# Talking Through a Nanobody Against PqiC, One Edit at a Time

Our target was the membrane integrity-associated transporter subunit PqiC, from a Deltaproteobacteria bacterium, and our binder was a nanobody, with each chain numbered sequentially as shown.

Target sequence: MRRPTIAAGLGALLLGACSPLAPRPDRSRFYVLTPLVLTDPTSSATLPGRRLALGLGPVNVPPYLDRPEVVTRVNPNELKPAGYDRWAEPLGTQIRGTLAMNLATLLKTDRVVAFPWYGGTALDYVVTVDVYAFERDPENRADLVARWLVKDGRAGTVLRAEETRLHEAAASETTADLVAALSRALGELSRAIASAIEGFRAQSLKAG

Starting nanobody: EVQLVESGGGLVQAGGSLRLSCVASGIDLSDYSTAWYRQPPGNERDWVATIVRDVTAYADSVKGRFTVSRDNAKNTLYLQMNSLEPEDTATYYCWDSEYLIWGQGTLVTVSS

Co-folded model of the target and the binder:
Amino acid sequence: MRRPTIAAGLGALLLGACSPLAPRPDRSRFYVLTPLVLTDPTSSATLPGRRLALGLGPVNVPPYLDRPEVVTRVNPNELKPAGYDRWAEPLGTQIRGTLAMNLATLLKTDRVVAFPWYGGTALDYVVTVDVYAFERDPENRADLVARWLVKDGRAGTVLRAEETRLHEAAASETTADLVAALSRALGELSRAIASAIEGFRAQSLKAG
Amino acid sequence: EVQLVESGGGLVQAGGSLRLSCVASGIDLSDYSTAWYRQPPGNERDWVATIVRDVTAYADSVKGRFTVSRDNAKNTLYLQMNSLEPEDTATYYCWDSEYLIWGQGTLVTVSS
Repeated sequence: MRRPTIAAGLGALLLGACSPLAPRPDRSRFYVLTPLVLTDPTSSATLPGRRLALGLGPVNVPPYLDRPEVVTRVNPNELKPAGYDRWAEPLGTQIRGTLAMNLATLLKTDRVVAFPWYGGTALDYVVTVDVYAFERDPENRADLVARWLVKDGRAGTVLRAEETRLHEAAASETTADLVAALSRALGELSRAIASAIEGFRAQSLKAG
Repeated sequence: EVQLVESGGGLVQAGGSLRLSCVASGIDLSDYSTAWYRQPPGNERDWVATIVRDVTAYADSVKGRFTVSRDNAKNTLYLQMNSLEPEDTATYYCWDSEYLIWGQGTLVTVSS
């Protein structure tokens, strides 16, 4: 057994206010997604008929995104979760809430109903979303990949199944600008879904 | 049952201030994203502000004038509106991300 050698550097440690043995303060920063804002209110013309009733299912995220950290994709095979930049609530919940608000705005309805909905709820359409990517890519863009379905609310038949891939440049390398870009990408996904629903509604009105 | 009830709306002159309240029951606001929206007469609902935990975000049109906050002990969401303009005239709604539920709304009228 060897005796530990006492270092002679004790005098230098008395000057260090930044001792590695001191507790570190919590430096976590929390981020929220923001919904889209319409820039031309007159372009939101009312669709004929009653207000839509939409069911919005749970938003599924893959296991690597089911974490509090904001994720960067360094290359196709490497991910880097941020050490201190975190989603303020579970990512799937944030995406669902933001989609609900975007769809409510785009489709001019306040009838977006969260899963599970109660028996007897009359829904015109049901939307489900599976997220495959929601991160910073190597080019400092927001990268959103999702598969989404629109189902007939009564019959449950799939009317549209589509994979959407979106990139939005972040204004800087800050996490705040990435989250703004992710919010914009989610806005564009919402527009694609709303456009599909408007098309089905128009077809339903002609057939009726 | 989950309810959101807004109050504090009214008539105010341009440049004035109002504080809106949203009291929640059946849900703990501290656990979820909550937001303020507004619907100007004849227009669609527009996002105003969001709060989750201590994180806030604002629409550009209200940034610097409006402040969203929450009192978790009272389970209440607030919107402090300063430097009000006639364009801020709207029915203001509180919204919850977990249940996707709106309150009934409170009317704010800003006169010139």

Every structure and every effect on binding in this talk was computed from models, and none of it has been tested in the laboratory.

## Trial 1: V52I

The first replacement was V52I, in the binder's second CDR loop. Predicted binding was weaker, so the starting design stayed as the reference. There, the binder's V52 packed against V32, A88 and E89 of the target. With isoleucine, the model settled on no pose firm enough to read contacts from. Isoleucine is just as greasy as valine but slightly larger, so a tight fit may be the issue, though this model couldn't show it.

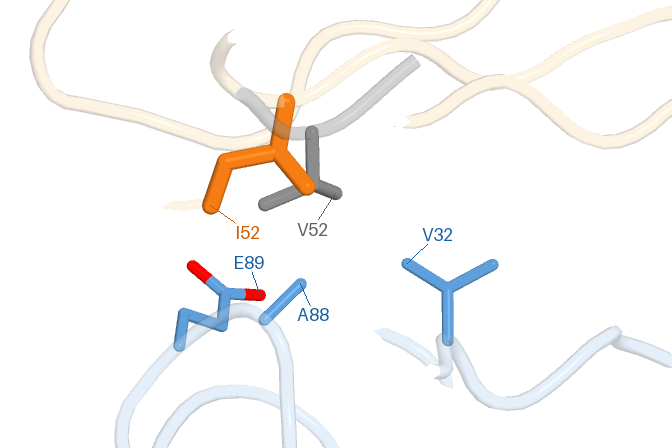
Close-up of V52I, with the old side chain in gray, the new one in orange and the target's V32, A88 and E89 in blue. Each close-up shows one of several predicted models, with close polar atoms joined by dashes; only those that persist from model to model count as bonds in the text.

## Trial 2: S33A

Next came S33A, in the binder's first CDR loop. This design came out ahead in the prediction and became the new reference. S33 had reached the target's E89 through a backbone hydrogen bond, and A33 kept that bond, since the replacement altered only the side chain. What went was the serine's hydroxyl, which had no modeled contact with the target. Elsewhere, the binder's W102 lost its packing on the target's M101. The contacts, then, don't account for the gain.

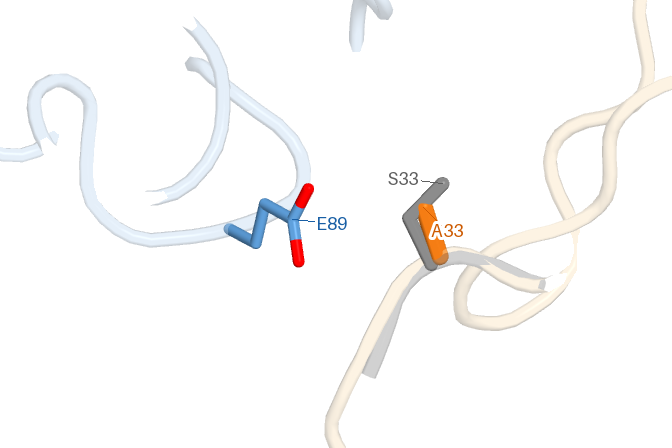
Close-up of S33A, with the target's E89 drawn.

## Trial 3: V52I

Now V52I again, this time on the reference carrying A33. It came out behind in the prediction, and the reference was unchanged. This time the pose was readable: I52 kept the valine's neighbors on the target, V32, A88 and E89, and added Q94. So a larger greasy side chain gained a neighbor without any predicted benefit. One plausible reading is that the extra bulk cost more than the added contact returned.

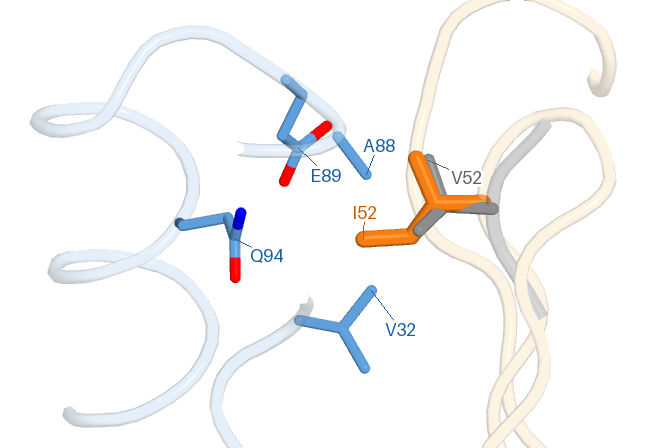
Close-up of V52I, with the target's V32, A88, E89 and Q94 drawn.

## Trial 4: D31K and E98Q

Two replacements arrived together here: D31K in the first CDR loop and E98Q in the third. Predicted binding was stronger, and the pair was carried forward into the reference. Residue 31 had only a slight contact with the target's E89, before and after. Still, the swap put a positive charge near that acidic residue where a negative one had been, which probably helped. At position 98, the backbone hydrogen bond to the target's R96 survived the change to glutamine. The starting model had also paired E98's charge with R96, something neutral glutamine cannot do. The two edits were never separated, so neither can claim the gain.

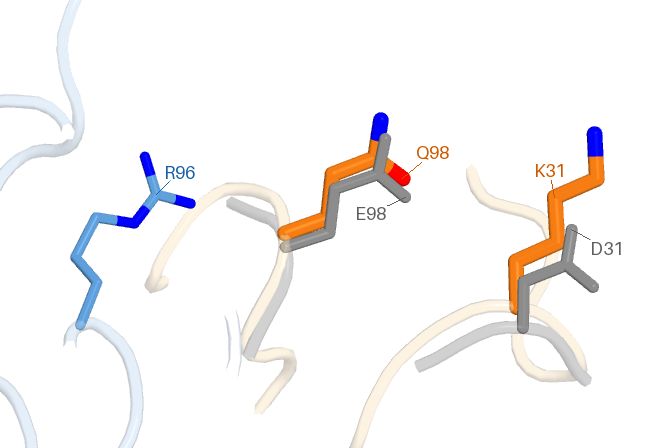
Close-up of E98Q and D31K, with the target's R96 drawn.

## Trial 5: V52F and L100W

This trial combined V52F, in the second CDR loop, with L100W, in the third. The pair was predicted to diminish binding by a large margin, and the reference held. In the reference, the binder's L100 packed on L56, A100 and A114 of the target, while V52 sat against V32, A88 and E89. Both replacements were much bulkier, and the model returned no dependable pose. Crowding is a fair suspicion, but we can't say which aromatic did the harm, or whether both did.

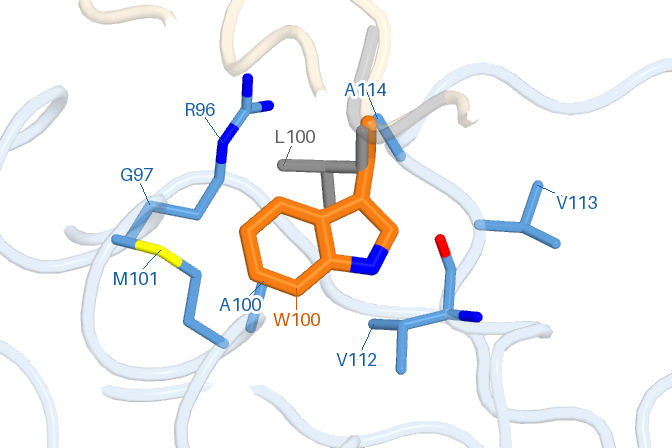
Close-up of L100W, laid onto the earlier design's pose, with the target's R96, G97, A100, M101, V112, V113 and A114 drawn.

## Trial 6: S97D

One replacement this time: S97D, in the third CDR loop. Predicted binding was far weaker, and the reference stayed put. The binder's S97 had made a backbone hydrogen bond to the target's R96. Aspartate is not much larger than serine, and its negative charge might have been expected to suit an arginine. Instead, the model lost its confident placement altogether. Simple charge matching doesn't explain that, and there were no reliable contacts to tell us more.

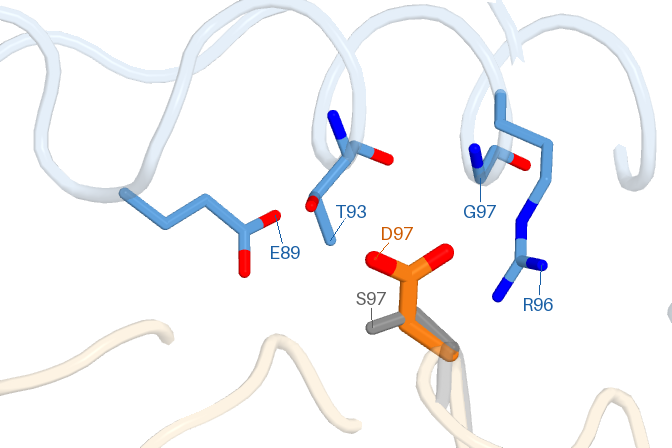
Close-up of S97D, laid onto the earlier design's pose, with the target's E89, T93, R96 and G97 drawn.

## Trial 7: A57L and L100Q

Here A57L, in the second CDR loop, was paired with L100Q, in the third. The design fell far behind in the prediction, so the reference was kept. A57 had made only glancing contact with the target's V32 and T34, while L100 packed on L56, A100 and A114. No trustworthy pose emerged for the pair. Glutamine is polar, and it was placed where the target offers mostly greasy side chains, which may have contributed. The larger leucine at 57 could have mattered too, and this trial can't divide the blame.

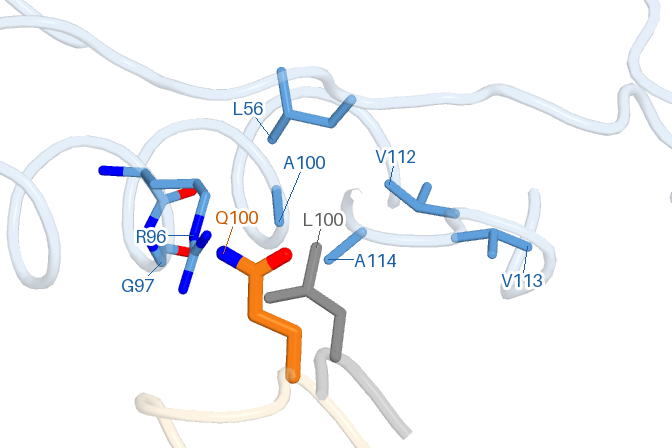
Close-up of L100Q, with the target's L56, R96, G97, A100, V112, V113 and A114 drawn.

## Trial 8: L100F

Back to a lone replacement at position 100: L100F. It was predicted to boost binding, and F100 joined the reference. The phenylalanine kept the leucine's packing on L56, A100 and A114 of the target and extended it to R96, V112 and V113. The binder's E44 also gained packing on L38, and its W95 on A100. There were costs: A33 lost its backbone hydrogen bond to E89, and R45 lost both its packing and its salt bridge with D110. The likely reason for the net gain is that a larger, greasy ring covered more of a mostly greasy surface.

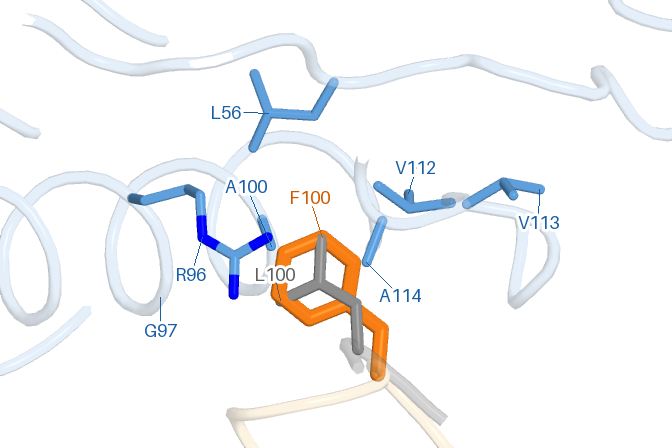
Close-up of L100F, with the target's L56, R96, G97, A100, V112, V113 and A114 drawn.

## Trial 9: K31T and F100L

The next pair was K31T, in the first CDR loop, and F100L, in the third. Predicted binding was weaker, and the reference kept both K31 and F100. L100 gave up the ring's packing on R96, V112 and V113 of the target. The bonds from the binder's A33 to E89 and from R45 to D110 came back, but they didn't rescue the design. F100L alone would simply have undone the previous trial's gain, so the smaller side chain probably accounts for some of the loss. The separate effect of swapping charged lysine for neutral threonine stays unknown.

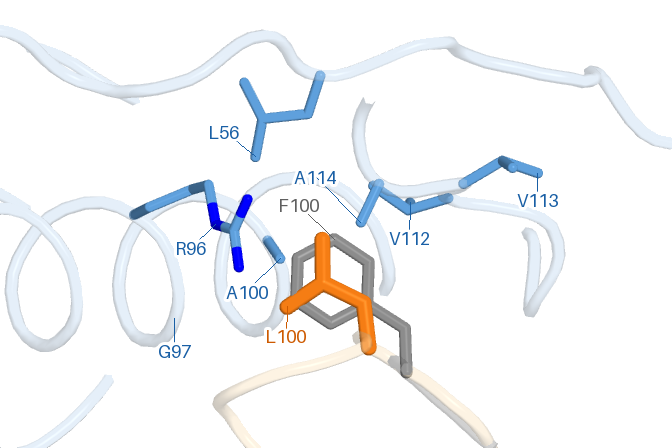
Close-up of F100L, with the target's L56, R96, G97, A100, V112, V113 and A114 drawn.

## Trial 10: V52T

Position 52 came up again, now with V52T. This one came out behind in the prediction, and V52 remained in the reference. Threonine is close to valine in size but carries a polar hydroxyl. It kept packing on the target's V32 and E89 but lost A88. The binder's S97 also lost its backbone hydrogen bond to R96, even as A33 regained one to E89. Greater polarity beside V32 and A88 is a reasonable explanation for the weaker prediction.

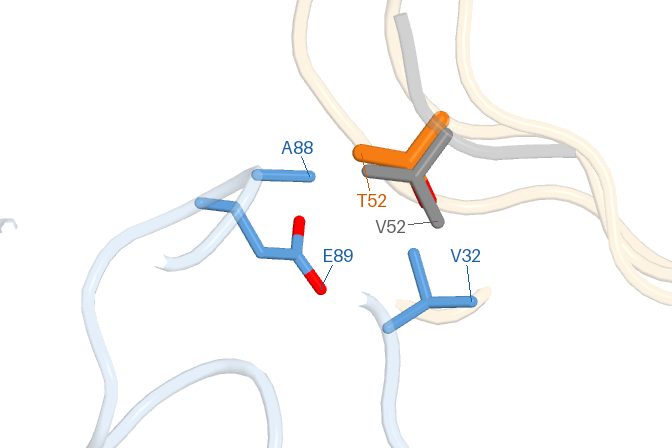
Close-up of V52T, with the target's V32, A88 and E89 drawn.

## Trial 11: V52I and F100L

This trial joined two familiar replacements, V52I and F100L. Predicted binding was much weaker, and the reference did not move. I52 again held V32, A88 and E89 of the target and reached Q94, while L100 shrank back to L56, A100 and A114. The binder's W95 lost its packing on A100. Each change had a counterpart in earlier comparisons: isoleucine at 52 had trailed valine, and leucine at 100 had trailed phenylalanine. Both may have contributed here.

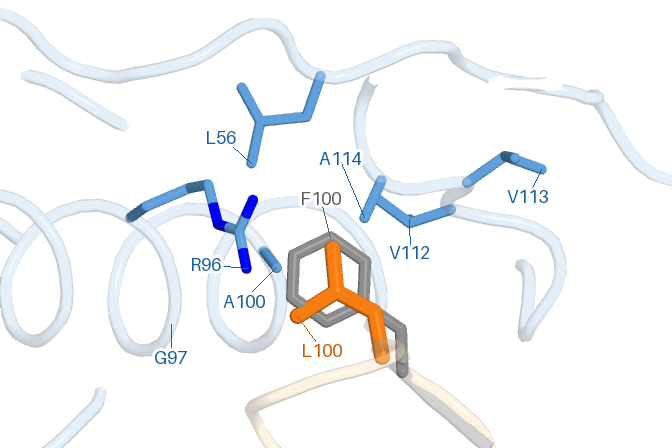
Close-up of F100L, with the target's L56, R96, G97, A100, V112, V113 and A114 drawn.

## Trial 12: V52R

Now a charged side chain at the same spot: V52R. It was predicted to diminish binding strongly, so valine stayed in the reference. On paper the contacts looked attractive. R52 still packed on V32, A88 and E89 of the target, and it formed a salt bridge with E89. But the binder's Y32 lost its packing on T93, and its R53 lost A88. Perhaps a long, charged side chain suited the greasy neighbors poorly, and one salt bridge didn't make up for it.

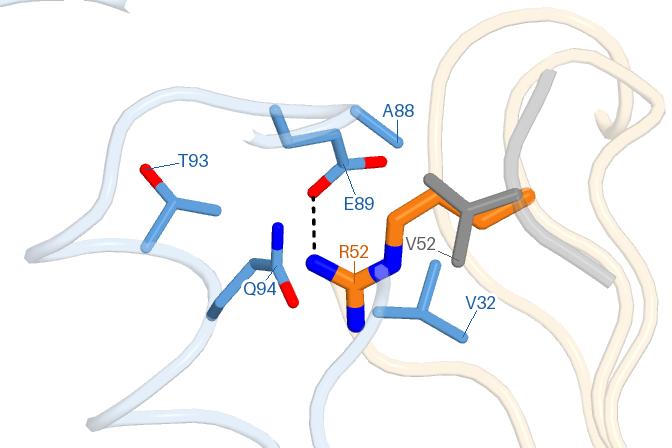
Close-up of V52R, with the target's V32, A88, E89, T93 and Q94 drawn.

## Trial 13: A57P and S97Y

Two CDR replacements came together: A57P in the second loop and S97Y in the third. Predicted binding was weaker, and neither was carried forward. Both new side chains did find partners: P57 packed on the target's V32 and T34, and Y97 on its G97 and M101. However, the backbone hydrogen bond from the binder's position 97 to R96 was gone, as was the packing of Y32 on T93, N43 on P41 and E44 on L38. Losing those contacts may have outweighed the gains, but the pair leaves each edit's share unresolved.

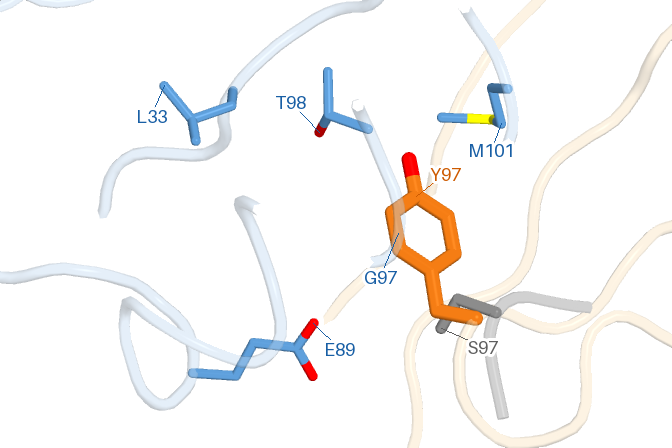
Close-up of S97Y, with the target's L33, E89, G97, T98 and M101 drawn.

## Trial 14: Y32H and F100Y

Next, Y32H in the first CDR loop was combined with F100Y in the third. The design ranked far behind in predicted binding, and the reference stood. H32 had no steady contact with the target, where Y32 had packed on T93. Y100 gained a hydrogen bond to R96 but lost its packing on V113, and the backbone hydrogen bonds from the binder's S97 and Q98 to R96 disappeared. Tyrosine's added polarity may suit this greasy surface poorly, but with two edits in play that was only a suspicion.

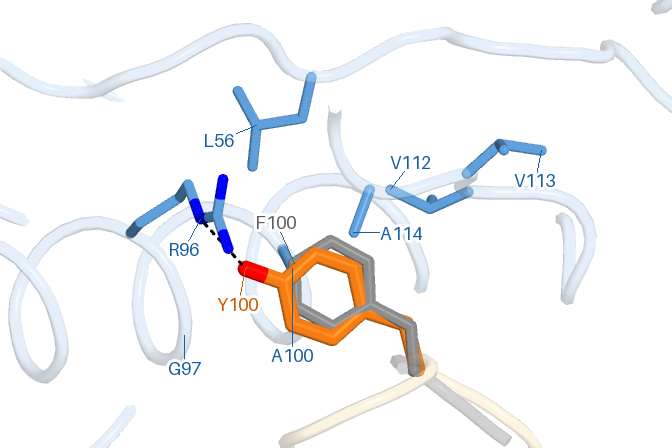
Close-up of F100Y, with the target's L56, R96, G97, A100, V112, V113 and A114 drawn.

## Trial 15: F100Y

Then F100Y was tried by itself. Predicted binding was again far weaker, and F100 stayed in the reference. So this replacement was enough for a large predicted loss without any help from histidine at 32. Y100 once more bonded to the target's R96 and lost V113, while the binder's S97 lost its backbone hydrogen bond to R96 and W95 its packing on A100. Tyrosine differs from phenylalanine by one hydroxyl, so the added polarity is the likeliest culprit.

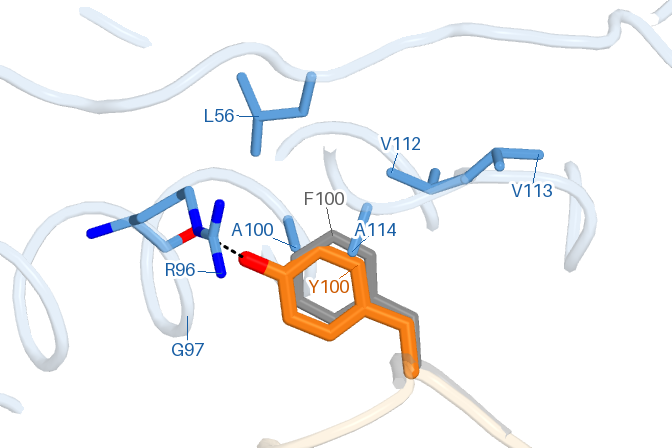
Close-up of F100Y, with the target's L56, R96, G97, A100, V112, V113 and A114 drawn.

## Trial 16: S97P and Y99S

This trial paired S97P with Y99S, both in the third CDR loop. The pair was predicted to cut binding sharply, and the reference was retained. P97 made only faint contact with the target's G97, and the backbone hydrogen bond to R96 was lost. Proline's ring restricts the backbone, which may have worked against that bond. Residue 99 touched A114 only lightly before and after, so its contacts reveal little, though its share in the loss can't be excluded.

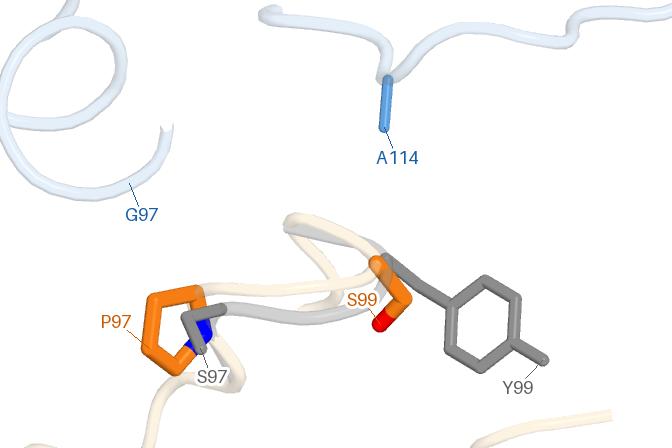
Close-up of S97P and Y99S, with the target's G97 and A114 drawn.

## The best design

The best design overall was the one reached with L100F. It carried D31K, S33A, E98Q and L100F, and its predicted binding was far stronger than the starting design's.

Best nanobody: EVQLVESGGGLVQAGGSLRLSCVASGIDLSKYATAWYRQPPGNERDWVATIVRDVTAYADSVKGRFTVSRDNAKNTLYLQMNSLEPEDTATYYCWDSQYFIWGQGTLVTVSS

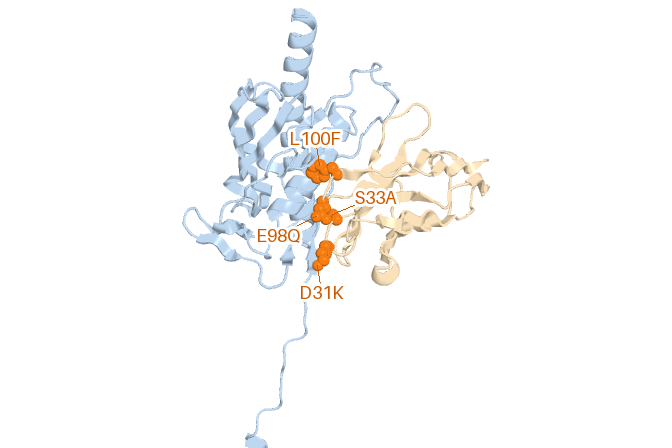
The whole final complex, with the target in pale blue, the binder in pale orange and the side chains that differ from the start as orange spheres.

## What this target wants from a binder

The clearest lesson sits at binder position 100. Facing L56, A100, V112, V113 and A114 of the target, the predictions favor a large, purely greasy side chain: phenylalanine over leucine, and both over tyrosine. Tryptophan and glutamine also fared badly there, but only alongside other edits.

At position 52, near the target's V32, A88 and E89, they favor keeping valine. Isoleucine, threonine and arginine each came out behind on their own, so avoid extra bulk, polarity or charge, even when a new contact appears. Phenylalanine was tested only in a pair.

At position 97, the predictions favor keeping serine, whose backbone bonds to the target's R96. Aspartate alone was strongly disfavored. Tyrosine and proline trailed too, each with a partner edit.

Alanine suits position 33, for reasons the contacts don't reveal. Lysine at 31, near the acidic E89, and glutamine at 98 are favored as a pair only.

Around these, the best model leans on W95 against the target's G97, A100 and M101, on W47 against T34, P35 and V37, and on V55 against F30, V32 and A88. None of those three was varied, so they are sensible positions to preserve rather than proven needs. And a broader caution: an added hydrogen bond or salt bridge did not guarantee stronger predicted binding. Here, the predictions favored a good greasy fit first.